A methionine lies at the heart of this site on an integrase/recombinase from Mesorhizobium, on a helical surface where nonpolar side chains are bordered by arginines and a glutamate. The binder is a 76-residue minibinder. Every structure and binding outcome here is computed, not measured.

Target: MKKHQSTALGRSMARFFQEYLPALRGMSHHTIQSYRDTMVLFLRFAAAETNGSVESIDVSDINADRIGSFLTSLEVERGNSIATRNARLAAMHTFARFLSRSIPNIWIPCNWW

Starting binder: MTVDDYYRVLARAKSPELASVGGRAYLFFLASPDGEVDVDELERFFASRGLDLDDPETREFLRRAREVARRAAAAQ

Backbone model:
């Protein structure tokens, strides 16, 4: 029987947007919304790539290769400029670092950053 | 209610199973087309992912979610 595991991603992401970005990083509402938009796009991409649902995405599904593929997909599908790509990378990088500090025993390979 | 409103209820979940399924619901609604949480849909989400809707903590979670949704609608 598969042991029922708490999904840390959903609660962690909510804490990221509701607590970490506004209080600890002092980001503006506009920047937080931009980060949220990026994260929604990433979640949809990851779900499509794994043939799964957004709710099933776990922290282990967030890695440099998937982030790279995500940003490439945005350039192809949406025609994003290099500046837009860099802004979206910043959002993903910030979230990855947040997860690494907030969830014990979680290692996210971010050498690609 | 918004996913931001929903987080206020989710943050109070104590049992690991409720917190896990509640967190999955957060992701599901965050990525939905309107980014909104409908409590009737939330209840169906919980049931379909195996939560016992007669469990006291789950019932209280859904009761609080309906209260938060009602307050959000009234506070326009």
């Amino acid at each position: 029987m598969k042991k029922h595991q708490s999904t840390a991603l959903g609660r962690s992401m909510a804490r990221f947007f509701q607590e970490y970005l506004p209080a600890l990083r002092g980001m503006s509402h506009h920047t937080i919304q931009s980060y949220r938009d990026t994260m929604v796009l990433f979640l949809r991409f990851a779900a499509a790539e794994t043939n799964g649902s957004v709710e099933s995405i776990d922290v282990s599904d967030i890695n440099a290769d998937r982030i790279g593929s995500f940003l490439t997909s945005l350039e192809v599908e949406r025609g994003n400029s290099i500046a837009t790509r860099n802004a979206r990378l910043a959002a993903m990088h910030t979230f990855a670092r947040f997860l690494s500090r907030s969830i014990p025993n979680i290692w996210i390979p971010c050498n690609w950053w | 209610m918004t996913v931001d409103d929903y987080y206020r209820v989710l943050a109070r979940a104590k049992s690991p199973e409720l917190a896990s399924v509640g967190g999955r619901a957060y992701l599901f609604f965050l990525a939905s087309p309107d980014g909104e949480v409908d409590v009737d849909e939330l209840e169906r989400f919980f049931a379909s992912r195996g939560l016992d809707l007669d469990d006291p903590e789950t019932r209280e979670f859904l009761r609080r979610a309906r209260e938060v949704a009602r307050r959000a609608a009234a506070a326009q």

Each variant is compared with the baseline, the best design so far. Replacements are always in the binder.

Problem: If L10G/A19G were built, would it beat the baseline?

Solution: Probably not; it is predicted to fall far short. Binder L10 (helix 1) and A19 (helix 2) both rest against target R11, and with glycines the model finds no reliable pose. Glycine offers no side chain and may loosen both helices.

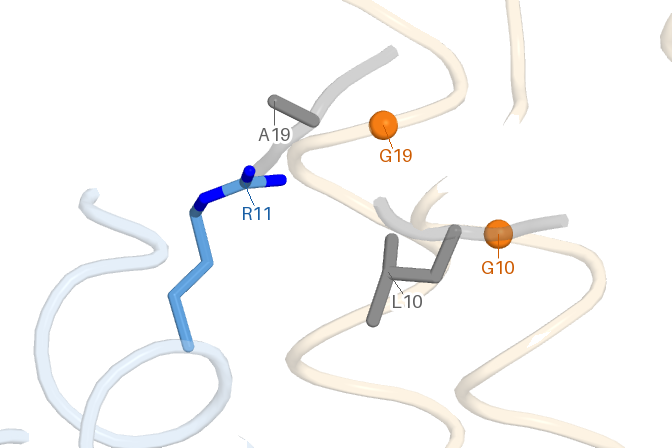
L10G/A19G beside target R11, with old side chains gray, new ones orange and target residues blue. Here and below, any dashes link polar atoms that lie close in one sampled model; the text counts only contacts that most of the models share.

Problem: Would Y26L/R49H be preferred for engaging the target?

Solution: No, predictions strongly favor the baseline. Binder Y26 covers target G10, M13 and A14, while R49 on helix 3 forms a salt bridge with target E55. The variant's placement is uncertain. Leucine lacks the broad ring, and histidine is usually uncharged.

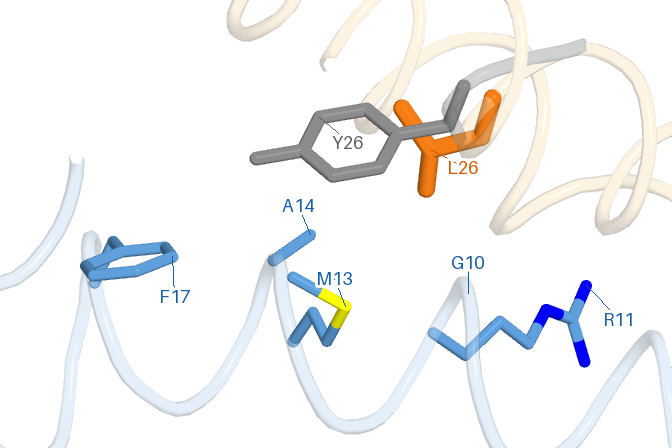
Y26L with target G10, M13, A14 and F17.

Problem: Is binding stronger or weaker with A19Q/F28H?

Solution: Stronger, as modelled. Binder Q19 lies against target R11 as alanine did, and H28, like phenylalanine, only grazes target V54 and E55. These contacts don't explain the gain. Both replacements enter the baseline.

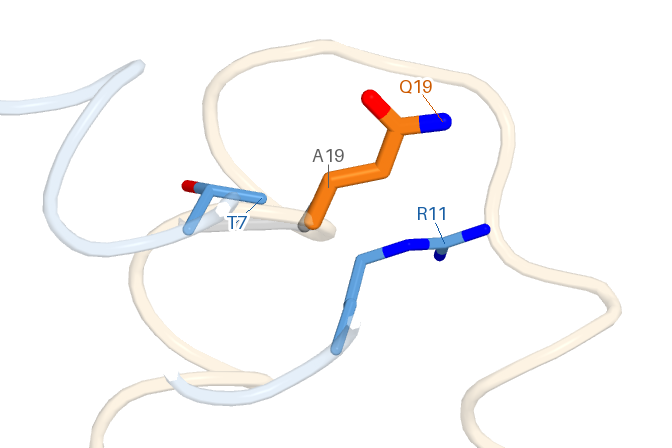
A19Q with target T7 and R11.

Problem: Would R49H/T58V outdo the baseline?

Solution: Probably not; they are predicted to be about even, so the baseline stays. Binder R49 and R24 lose their salt bridges to target E55, but R24 now hydrogen-bonds to its backbone and H28 also hydrogen-bonds to E55, perhaps compensating. Position 58, on helix 4, makes no lasting contact. This suggests Y26L was the costlier partner of R49H earlier.

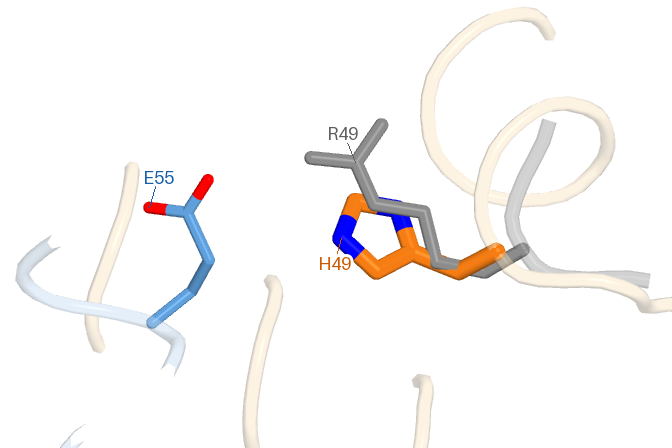
R49H with target E55.

Problem: Is Y7H/S20L the better choice for this target?

Solution: No, the baseline is predicted to bind better. Binder H7 keeps tyrosine's packing on target A14, R15 and Q18 but loses its hydrogen bond to E19. Binder L20 touches target S6, giving up serine's hydrogen bonds to target T7. Either polar loss could matter.

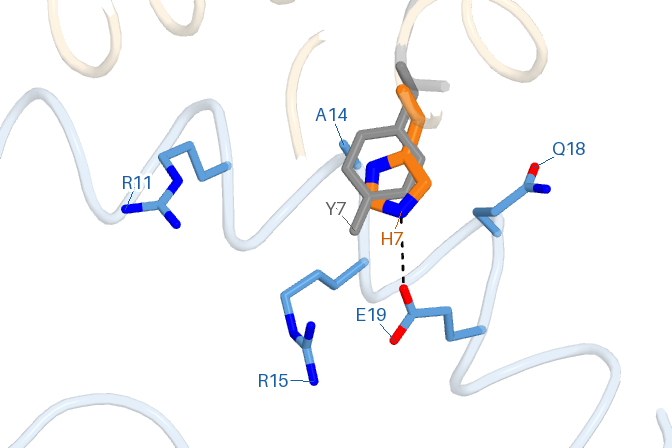
Y7H with target A14, R15, Q18 and E19.

Problem: Stronger or weaker: which describes R24I/L30I?

Solution: Much weaker, the prediction says, with no dependable pose. Binder R24 pairs with target E55, and L30 sits against target M13, R36 and V40. Isoleucine removes the charge at 24, and its branching near the backbone may fit poorly at 30.

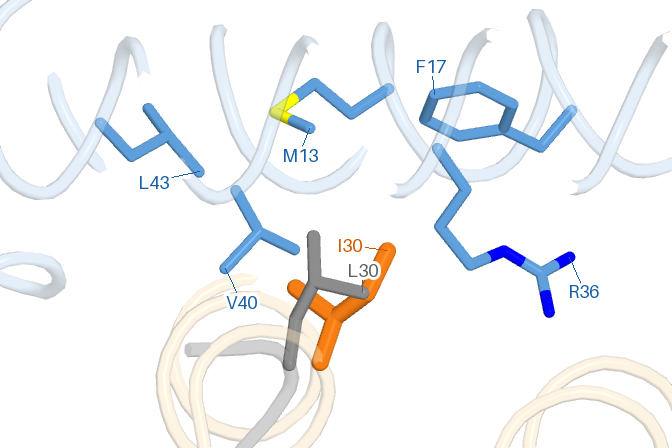
L30I with target M13, R36 and V40.

Problem: Would building L10F/S20D improve on the baseline?

Solution: Probably not; computed binding is about level, and neither replacement is kept. Binder F10 leans on target R11 as leucine did. Binder D20 still hydrogen-bonds to target T7 and adds a bond to S6, so a small polar residue seems comfortable here.

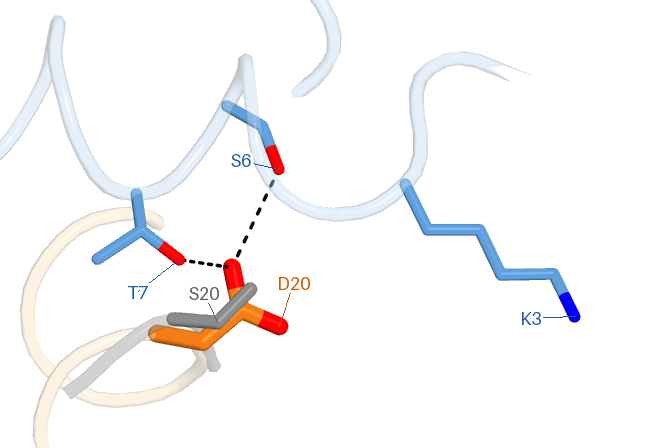
S20D with target K3, S6 and T7.

Problem: Should Y26R/L27F be preferred to the baseline?

Solution: No, the baseline is expected to bind far better, and the variant has no convincing pose. Binder L27 nestles among target L9, G10, M13, V54 and E55, where a ring may be too bulky. Arginine at 26 would bring charge to a nonpolar patch.

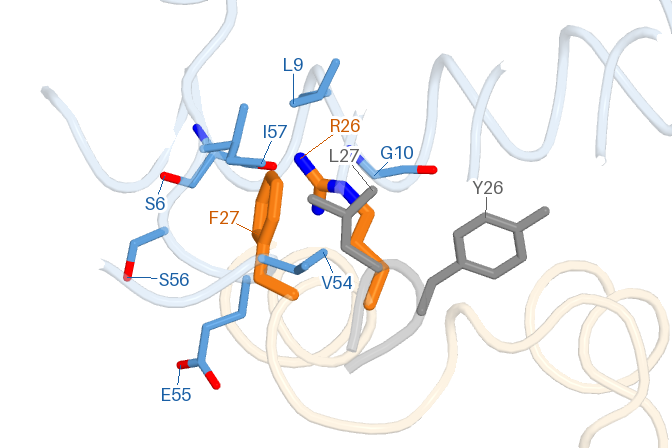
Y26R/L27F laid onto the earlier design's pose, with target L9, G10, V54 and E55.

Problem: Does L30F/T58V make binding stronger or weaker?

Solution: Stronger, by prediction. Binder F30 keeps leucine's contacts with target M13, R36 and V40 and also reaches F17, M39 and L43. Binder Y7 shifts toward target R11, leaving R15, Q18 and E19. V58 stays clear of the target, so fuller packing of the hydrophobic pocket is the likely cause, although L30F is not tested alone. Both replacements are carried forward.

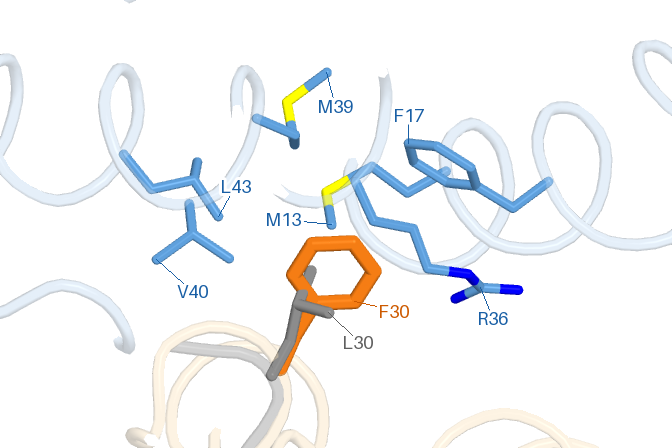
L30F with target M13, F17, R36, M39, V40 and L43.

Problem: Could Y26F/L27Y beat the new baseline?

Solution: Probably not; it trails badly in the model and cannot be placed reliably. Binder F26 retains the ring that covered target G10, M13 and A14, losing only a hydroxyl. That points suspicion at Y27, which may crowd leucine's space by target L9 and V54.

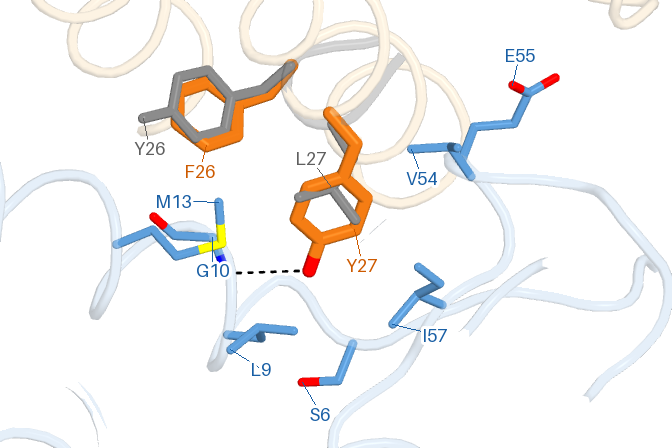
Y26F/L27Y with target L9, G10, M13 and V54.

Problem: Would D4S/S32Q engage the target better?

Solution: No, predicted binding is far poorer. Binder S4 hydrogen-bonds to target Q18 but gives up aspartate's salt bridge to target R36. Loop position 32 only brushes target R44 either way, making the lost charge pair the more plausible explanation.

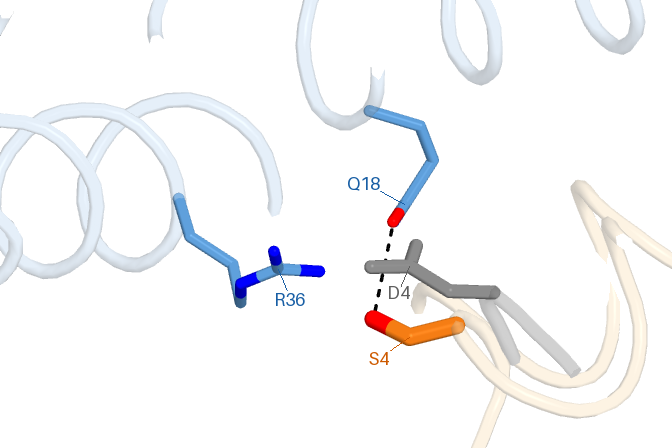
D4S with target Q18 and R36.

Problem: For L27W/A31H, is the word stronger or weaker?

Solution: Weaker, by a wide computed margin, with no trustworthy pose. Binder A31 tucks against target V54 while its backbone hydrogen-bonds to target R44. Enlarging both it and L27 probably keeps helix 2 from seating closely.

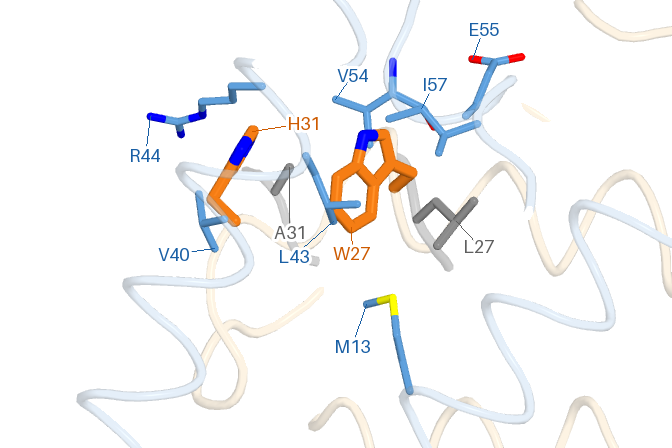
L27W/A31H laid onto the earlier design's pose, with target M13, R44 and V54.

Problem: Assuming R24K/Y26H were made, would it surpass the baseline?

Solution: Probably not; it is predicted to lag far behind, its placement unresolved. Lysine keeps the charge facing target E55 but lacks arginine's forked, hydrogen-bonding tip. Histidine offers target G10, M13 and A14 a smaller, more polar ring. Either may be responsible.

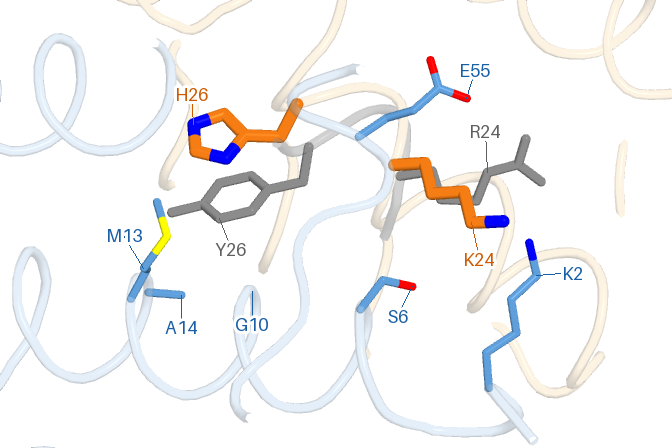
R24K/Y26H laid onto the earlier design's pose, with target G10, M13, A14 and E55.

Problem: Is Y7R/F30A preferable to the baseline?

Solution: No, the baseline is modelled as far better, and no clear pose emerges. Alanine at 30 would leave the pocket around target M13 and F17 largely empty. Binder Y7 packs against target R11 and A14, where another arginine could be repelled.

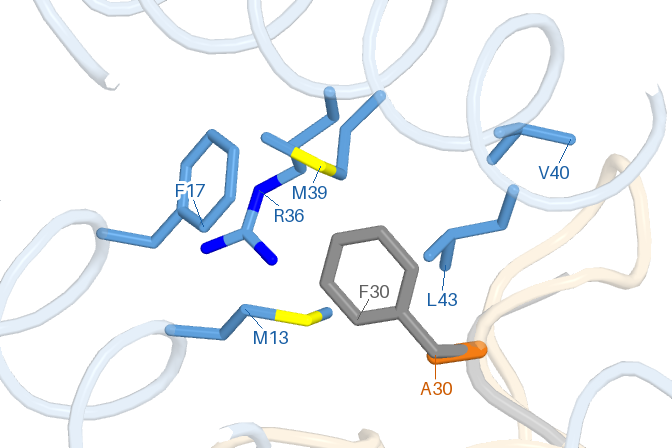
F30A laid onto the earlier design's pose, with target M13, F17, M39 and L43.

Problem: Which word fits R24K/H28R, stronger or weaker?

Solution: Far weaker, according to the computation. Binder K24 still touches target E55, but the salt bridge passes to binder R28. A new charge pair evidently need not make up for an old one, though the contacts don't explain so large a drop.

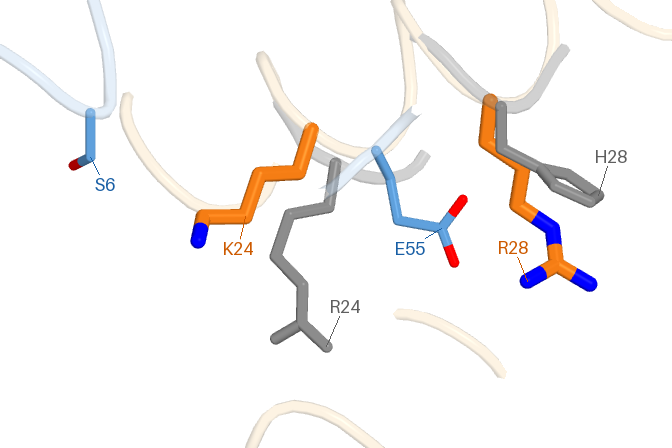
R24K/H28R with target S6 and E55.

Problem: Would R8M/F45S bind better than the baseline?

Solution: Probably not; it is expected to fall well short. Binder M8 loses arginine's glancing contact with target Q18, and S45 loses phenylalanine's packing on target E55. The salt bridge from binder R24 also disappears, hinting that F45 on helix 3 helps organize this edge.

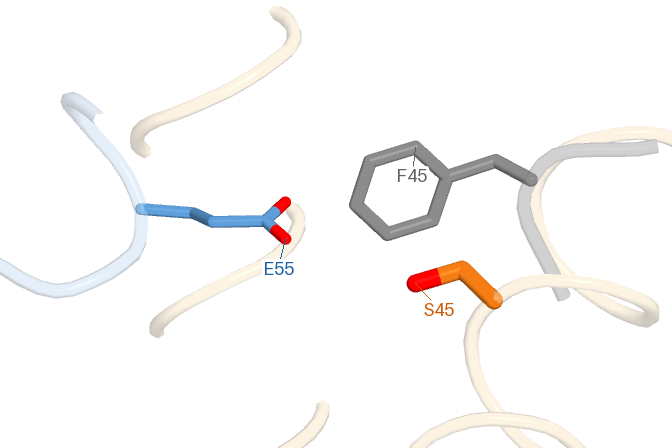
F45S with target E55.

The best design carries A19Q/F28H/L30F/T58V. It has a confidently modelled interface and is predicted to bind far better than the start.

Final binder: MTVDDYYRVLARAKSPELQSVGGRAYLHFFASPDGEVDVDELERFFASRGLDLDDPEVREFLRRAREVARRAAAAQ

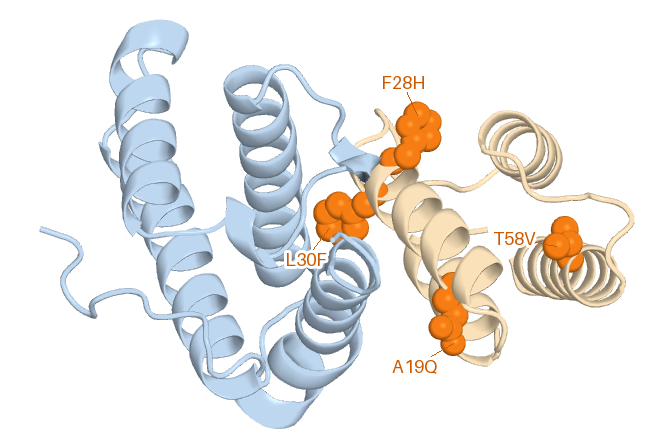
The final complex, with the target pale blue, the binder pale orange and the changed side chains as orange spheres.

The predictions favor a closely fitted helix 2, with phenylalanine at binder position 30 filling the pocket of target M13, F17, M39, V40 and L43. Beside it, they favor tyrosine at 26 over target G10 and A14, leucine at 27 and a small alanine at 31. At the rim, binder D4 complements target R36 and Y7 lies on target R11 and A14, while binder R24, F45 and the apparently more replaceable R49 surround target E55.

Because replacements come in pairs, these single-position preferences are inferences. The predictions argue against rings at 27, bulk at 31, shrinking 30 or 45, glycines at 10 and 19, and giving up D4 or R24.